Client: Which surface does my antibody Fv cover? The target is a GST N-terminal domain-containing protein from Marispirochaeta, possibly just one domain of it.

Target sequence: MAKERERSWKIMFDYVDFQHREGSIKDRELKLFALSTCGFCKKAMAFLEENNLDYEYIFVDLIDSEVKNKIKADFEKRFEKKMLFPTLIVDDEEFLVGFIKFYWQKLAA

Starting Fv: VH: QVQLQESGPGLVKPSQTLSLTCSFSGFSRSKKLYAFGWIRQPSGKGLEWLAHIDSSGITAYNPSLKSRLTISKDTSKNQVSLKITSVTAADTAVYFCAHLDFQTPAFDYWGQGTLVTVSS VL: DIQMTQSTSSLSASVGDRVTITCRASQSIGNFLNWYQQKPGKAVKLLIYYADQLQSGVPSRFSGSGSGTDYTLTISSLQQEDFATYFCQQQFDSLPTFGQGTKLEIK

Co-folded model of the target and the binder:
Amino acid sequence: MAKERERSWKIMFDYVDFQHREGSIKDRELKLFALSTCGFCKKAMAFLEENNLDYEYIFVDLIDSEVKNKIKADFEKRFEKKMLFPTLIVDDEEFLVGFIKFYWQKLAA
Amino acid sequence: QVQLQESGPGLVKPSQTLSLTCSFSGFSRSKKLYAFGWIRQPSGKGLEWLAHIDSSGITAYNPSLKSRLTISKDTSKNQVSLKITSVTAADTAVYFCAHLDFQTPAFDYWGQGTLVTVSS
Amino acid sequence: DIQMTQSTSSLSASVGDRVTITCRASQSIGNFLNWYQQKPGKAVKLLIYYADQLQSGVPSRFSGSGSGTDYTLTISSLQQEDFATYFCQQQFDSLPTFGQGTKLEIK
């Protein structure tokens, strides 16, 4: 029970069937929640790939609605904010919203 | 509990370097996705963003002022500093320190501001 | 640069009034639009982020709306403490820019 508390934080969204984009830089665990028609989401993915960052992603608009609703509910429970798109979860601890290159640049540093 | 407080010289002569310090407290030590920035307001006018520095030391500057600006941080003192070189009367303003939360994203906490007057 | 325009520089209203303050961006900013309240001698206060999300601790009489280039801050029933200057600000790109401000004066 006690050791499982930290694992609970580290395995958020373990029920999500993420797609993987392999990159050589694996310093952080990156999980991108996106919409397939979103321009910012495409810019965010381009940035991650241009900087050789290893990441997982899912297009939330293309999955089963029950899973989509669970993703949004679990995000809101953990972070006390509505999930907006794109959202990049960093090390299951923090997140970035939208795509602003300055905020994302520290991921490549 | 969160506090930001600006410290500045009050009066600076033209052509000198303006130095500002922001002392901050009450922020979570585990939070990494943020920046501290400087925003100024000339009397009766709008707000102008100057610079910010993130938790990793990555900086950004207003392009119109970039050649005169230097932002830095001292993590051991919980301070962020701004220098503006070659000041003129146009640099007379209230200077605000602000915290930028990447998760909103917005300037969610501000200091009260410090007035700097550039006058001979 | 993304220009933020608040076409009204000053607005007079009475306690209890519904007040609307508008902000226009020079291009679409994807709802990355924030509203701030400024009172003389006090720290600027974040009211609304992401166009319509209420910041913690802000009274529910404040609300935001809009999309694309056109955004609105609404105070549903004006209180004495709401006398202030209100700024919009875009956080869409790497150069944060602010509207000129709308000073709300109580009649």

Consultant: It covers a strand and the following helix, along with nearby loops, where aromatic and aliphatic side chains lie among lysines and glutamates. All structures and outcomes here are computed, with no assay behind them. Binder residues carry HC or LC, for heavy or light chain, and unprefixed residues are the target's. Numbering is sequential along each chain, and the parent is the best design so far.

Client: HC S56, in CDR-H2, grazes K106. Which is predicted to bind more strongly, HC S56→Q or the parent?

Consultant: The parent is. The glutamine lies against K106, and contacts appear elsewhere too, so the contacts don't explain the loss. We keep serine.

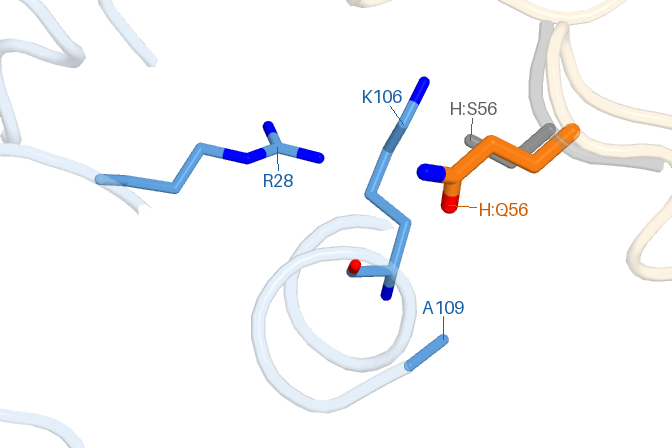
HC S56→Q near target R28, K106 and A109, with the old side chain gray, the new one orange and target residues blue. Each close-up shows one of several predicted models, with close polar atoms joined by dashes; only those that persist from model to model count as bonds in the text.

Client: What do you expect from HC F102→L + LC Y50→W + LC Q91→M?

Consultant: In the parent, HC F102 in CDR-H3 meets L96, Y103 and the target's own F102, LC Y50 touches L84, and LC Q91 hydrogen-bonds to Y103. Binding is likely much impaired. The leucine reaches only Y103 and the methionine loses the hydrogen bond, although the tryptophan adds F85 and V97. A looser fit around Y103 may be responsible, but no mutation is isolated.

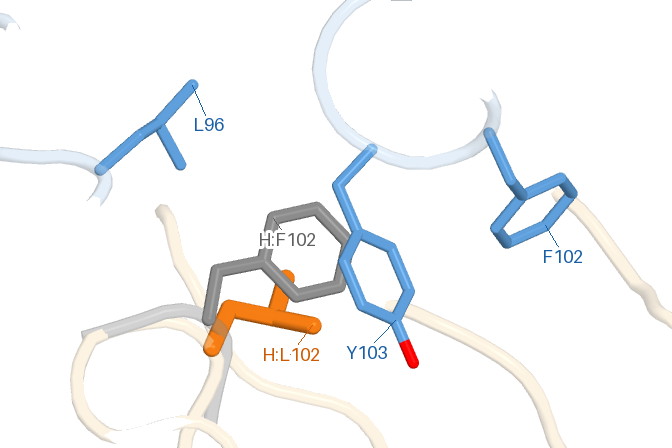
HC F102→L with target L96, F102 and Y103.

Client: Before I order HC F102→E + HC P105→F + LC Q91→V, does it hurt binding? All three original residues touch Y103.

Consultant: Yes, predicted binding suffers badly, and the mutant has no reliable placement on the target. Putting a carboxylate in a hydrophobic patch, adding bulk nearby and removing a hydrogen-bonding group could each contribute.

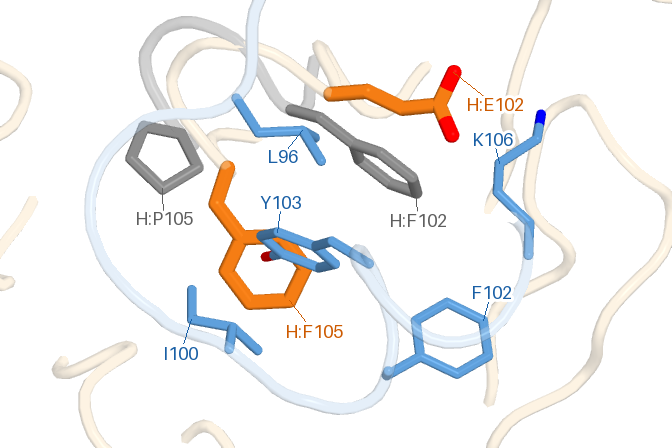
HC F102→E + HC P105→F, overlaid on the parent's pose, with target L96, I100, F102 and Y103.

Client: HC Q103, in CDR-H3, rests on F95 and hydrogen-bonds to its backbone. How does HC Q103→W rank against the parent?

Consultant: The parent is predicted to bind far more strongly. The mutant's pose is too uncertain to read contacts from. A rigid, bulky indole may simply not fit beside this strand.

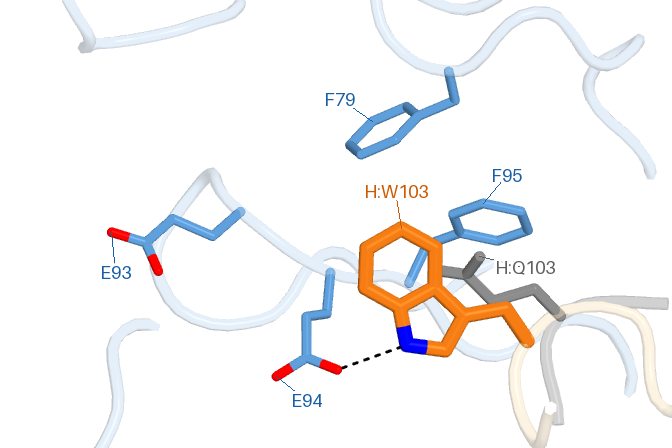
HC Q103→W with target F79, E93, E94 and F95.

Client: What is the expected outcome of HC K31→E? That CDR-H1 lysine only brushes E94.

Consultant: Likely weaker than the parent. The glutamate finds no lasting partner, and the backbones of HC K32 and HC L33 lose their hydrogen bonds to E94. Repulsion between the two acids plausibly nudges the loop away.

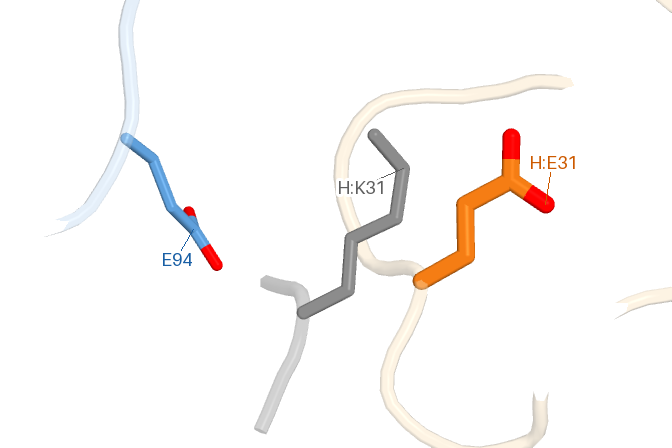
HC K31→E beside target E94.

Client: Would HC A60→N + HC Q103→M + LC F32→L cost me binding?

Consultant: HC A60 sits on target F102, HC Q103 on F95, and LC F32 in CDR-L1 on F40, V97 and G98. The combination is actually predicted to help, so it becomes the parent. The asparagine keeps F102 and hydrogen-bonds to Q105. The methionine gives up the backbone bond but lies along E94 and F95, while the leucine retains F40. A flexible chain may suit that strand better than tryptophan does, though the credit belongs to the three mutations together.

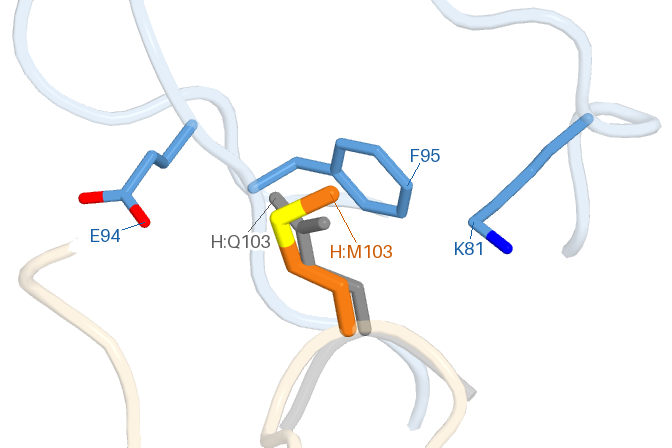
HC Q103→M with target K81, E94 and F95.

Client: HC S55, in CDR-H2, hydrogen-bonds to K106. Which looks stronger, HC S55→T or the parent?

Consultant: Neither; their predicted binding is about equal. Threonine makes the same bond, which suggests that the hydroxyl does the work and an extra methyl is tolerated. Serine stays.

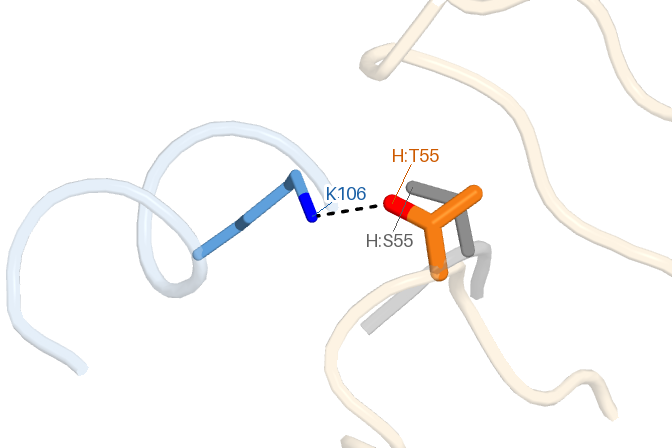
HC S55→T beside target K106.

Client: LC Y50, in CDR-L2, lies against L84 and V97. What is the forecast for LC Y50→D?

Consultant: Binding is likely impaired. The aspartate forms a salt bridge with K81 and still touches L84, but loses V97. An exposed ion pair probably cannot repay the loss of a ring covering hydrophobic surface.

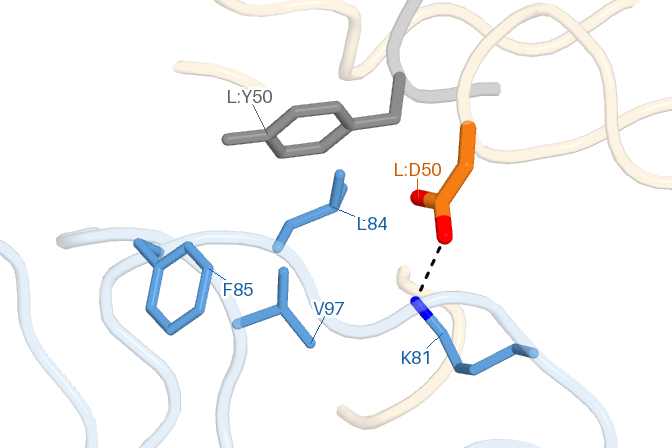
LC Y50→D with target K81, L84, F85 and V97.

Client: Before HC S30→I + HC N60→T + LC F92→W goes on the order sheet, does it do any harm?

Consultant: HC S30 has no stable contact, HC N60 meets F102 and Q105, and LC F92 in CDR-L3 leans on F40. Yes, modelled binding falls sharply. The isoleucine only skims E93, the threonine loses the Q105 bond, and the tryptophan stays on F40. HC L33 also leaves F95 and K106, so the interface may be shifting, though I can't say which mutation drives it.

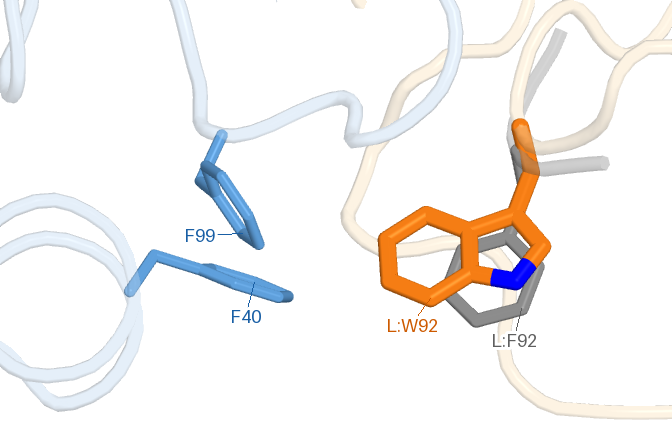
LC F92→W with target F40 and F99, the parent overlaid on the mutant's pose.

Client: Rank HC I58→F + HC F102→Y + LC L32→F against the parent.

Consultant: At present HC I58 in CDR-H2 touches Q105 and K106, HC F102 touches L96 and Y103, and LC L32 touches F40. The parent is predicted to bind more strongly. The tyrosine keeps the same partners, HC F58 trades Q105 for A109, and LC F32 moves to G98 and I100. HC N60 loses its Q105 bond, perhaps because the combined bulk alters how the Fv sits.

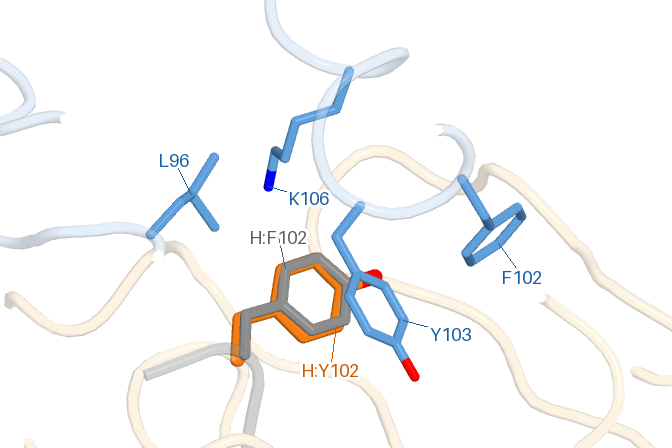
HC F102→Y with target L96, F102, Y103 and K106.

Client: What should I expect of HC K32→R + LC F92→Y + LC S94→D?

Consultant: HC K32 bonds to E94 through its own backbone, LC F92 contacts F40, and LC S94 in CDR-L3 hydrogen-bonds to the backbone of K101 and F102. Expect weaker binding. The arginine gains salt bridges with D91 and E94 and the tyrosine keeps F40, but the aspartate hardly reaches the helix. Losing the serine's bonds may outweigh the new ion pairs, although this mutant cannot separate the effects.

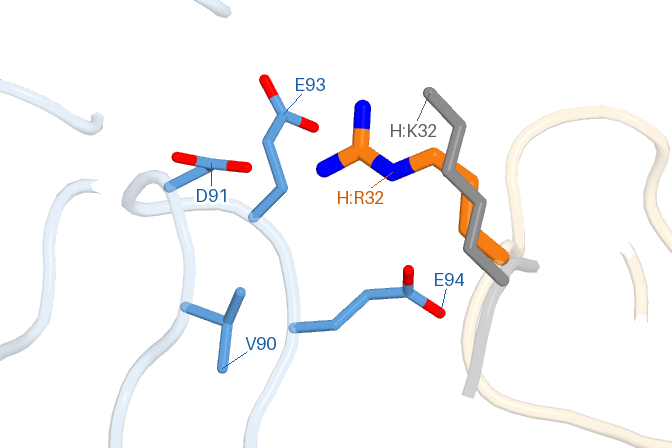
HC K32→R with target V90, D91, E93 and E94.

Client: LC Q53, in CDR-L2, rests against K82. If I order LC Q53→E, does binding suffer?

Consultant: No, it is predicted to improve, and this mutant is the new parent. The glutamate still rests against K82, and LC Y50 now reaches K81. No salt bridge appears for the glutamate itself, so my inference is a general attraction to these two lysines, gained with little change in shape.

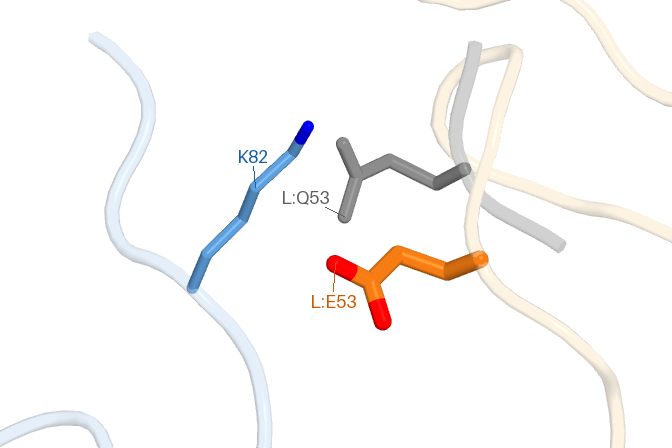
LC Q53→E beside target K82.

Client: Which comes out ahead, the parent or HC L100→Y + LC L32→F + LC Y49→E?

Consultant: HC L100 in CDR-H3 contacts Y103, LC L32 now contacts V97, and the framework residue LC Y49 contacts K81. The prediction favors the parent by a wide margin. The new tyrosine keeps Y103, the phenylalanine spans F40, V97 and G98, and the glutamate pairs with K81. However, HC P105 loses Y103, and HC I58 and HC N60 lose Q105. Crowding near Y103 is one possible cause.

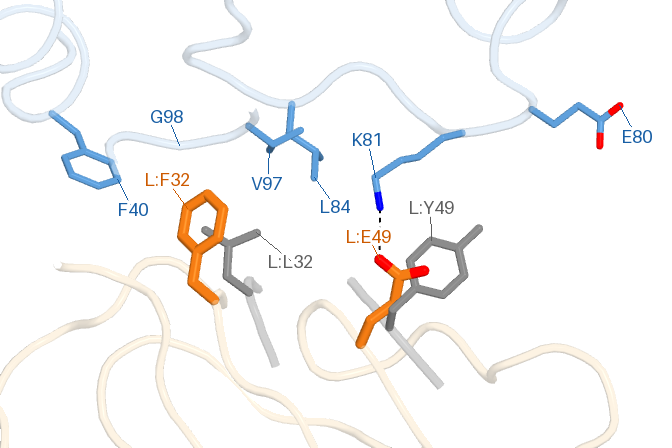
LC L32→F + LC Y49→E with target F40, K81, V97 and G98.

Client: What is the outlook for LC S94→D alone? The serine still bonds to the backbone of K101 and F102.

Consultant: Likely impaired relative to the parent. This time the aspartate keeps those bonds, while HC P105 and LC L32 lose V97 and LC Y50 loses K81. Since both mutants with this aspartate fare worse, the cost of partly burying a charge seems a better explanation than lost hydrogen bonds.

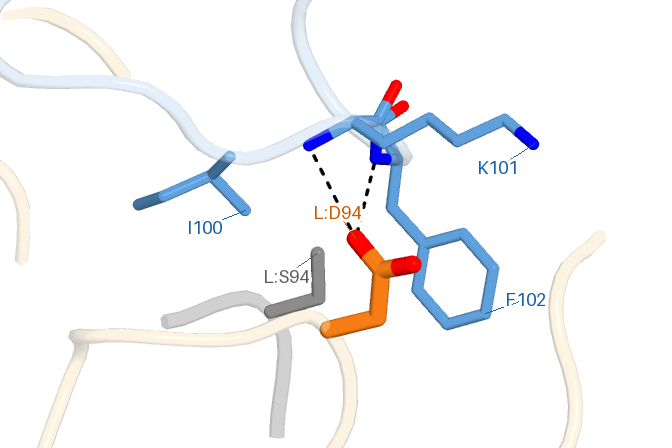
LC S94→D with target I100, K101 and F102.

Client: In this parent, HC S56 hydrogen-bonds to K106. Would ordering HC S56→K set binding back?

Consultant: Yes, severely, according to the prediction. The lysine comes close to R28, another positive charge, and HC S55 loses its bond to K106, although HC D54 gains a salt bridge there. Repulsion probably contributes. Neutral glutamine also falls short here, so small size may matter as well.

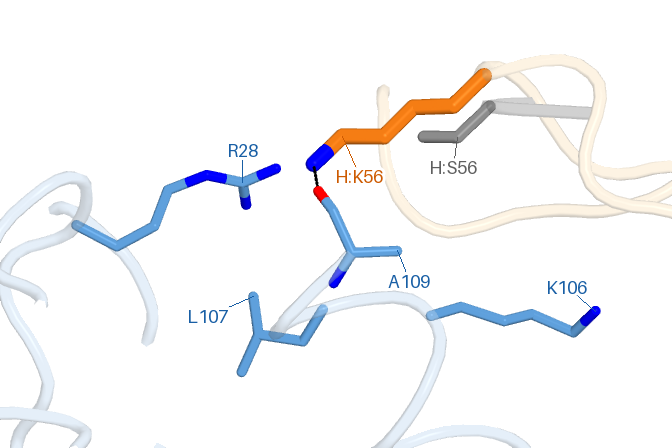
HC S56→K with target R28, K106, L107 and A109.

Client: HC P105, in CDR-H3, touches V97, I100 and Y103. Is HC P105→A or the parent the stronger binder?

Consultant: The mutant appears stronger in the prediction and becomes the parent. Alanine keeps only Y103, but HC K31 gains a salt bridge with E94, and HC D54 and HC I58 settle onto target F102. The hydrogen bonds from HC S56 to K106 and HC N60 to Q105 disappear. Removing proline's ring may relax the loop and let the Fv seat better.

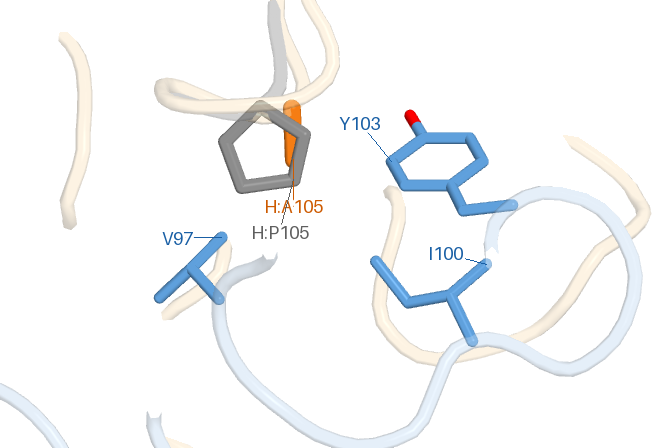
HC P105→A with target V97, I100 and Y103.

Client: HC L100 lies against Y103. What is the expected result of HC L100→R?

Consultant: Binding is likely far weaker, and no dependable pose emerges. A long, charged side chain presumably fits poorly in this hydrophobic spot. The mutant containing tyrosine here also does badly, consistent with limited room. Leucine stays.

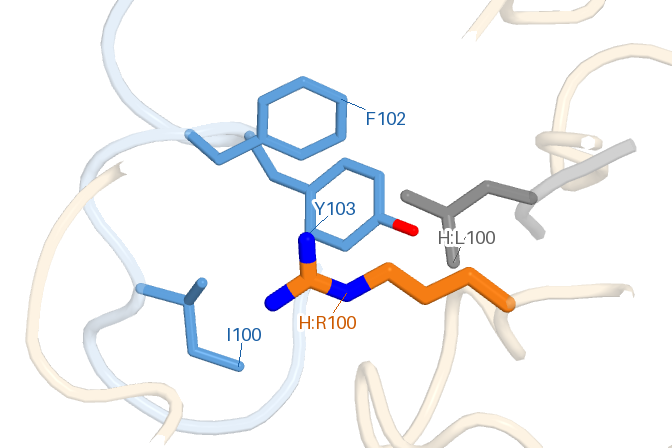
HC L100→R with target I100, F102 and Y103.

Client: Which design is best overall?

Consultant: The one carrying HC A60→N + HC Q103→M + HC P105→A + LC F32→L + LC Q53→E. It is predicted to bind far better than the starting Fv, and its interface is modelled with confidence.

Final Fv: VH: QVQLQESGPGLVKPSQTLSLTCSFSGFSRSKKLYAFGWIRQPSGKGLEWLAHIDSSGITNYNPSLKSRLTISKDTSKNQVSLKITSVTAADTAVYFCAHLDFMTAAFDYWGQGTLVTVSS VL: DIQMTQSTSSLSASVGDRVTITCRASQSIGNLLNWYQQKPGKAVKLLIYYADELQSGVPSRFSGSGSGTDYTLTISSLQQEDFATYFCQQQFDSLPTFGQGTKLEIK

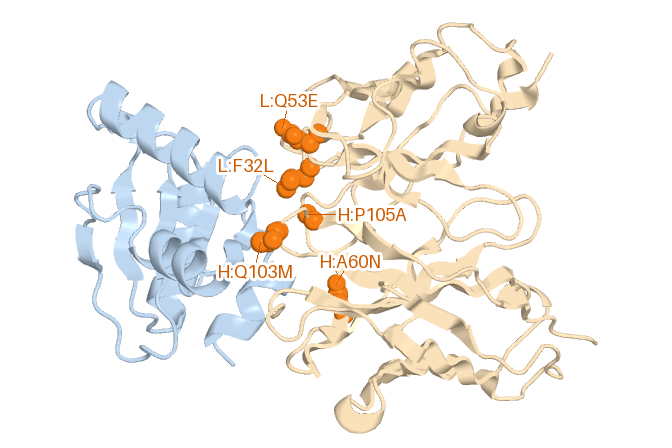
The final complex, with the target pale blue, the binder pale orange and side chains that differ from the start as orange spheres.

Client: So what does this target want from a binder?

Consultant: The predictions favor a hydrophobic center, with HC L100, HC F102 and a small HC A105 around target Y103, and LC Q91 alongside. On the strand, HC L33 covers V90 and E94 through L96, a flexible HC M103 lies on F95, and CDR-H1 offers E94 backbone hydrogen bonds and a lysine. On the helix, CDR-H2 covers target F102, with small hydroxyl side chains at HC 55 and HC 56 next to K106. In the light chain, they favor an aromatic LC Y50 over L84 and V97, a neutral LC S94, and an acid at LC 53 near K82. HC N60, HC M103 and LC L32 are supported only as a set.

They disfavor like charges facing E94 or R28, charge in the patch around Y103, and a bulky ring at HC 103. A new salt bridge is no guarantee of better predicted binding, especially when it replaces an aromatic contact.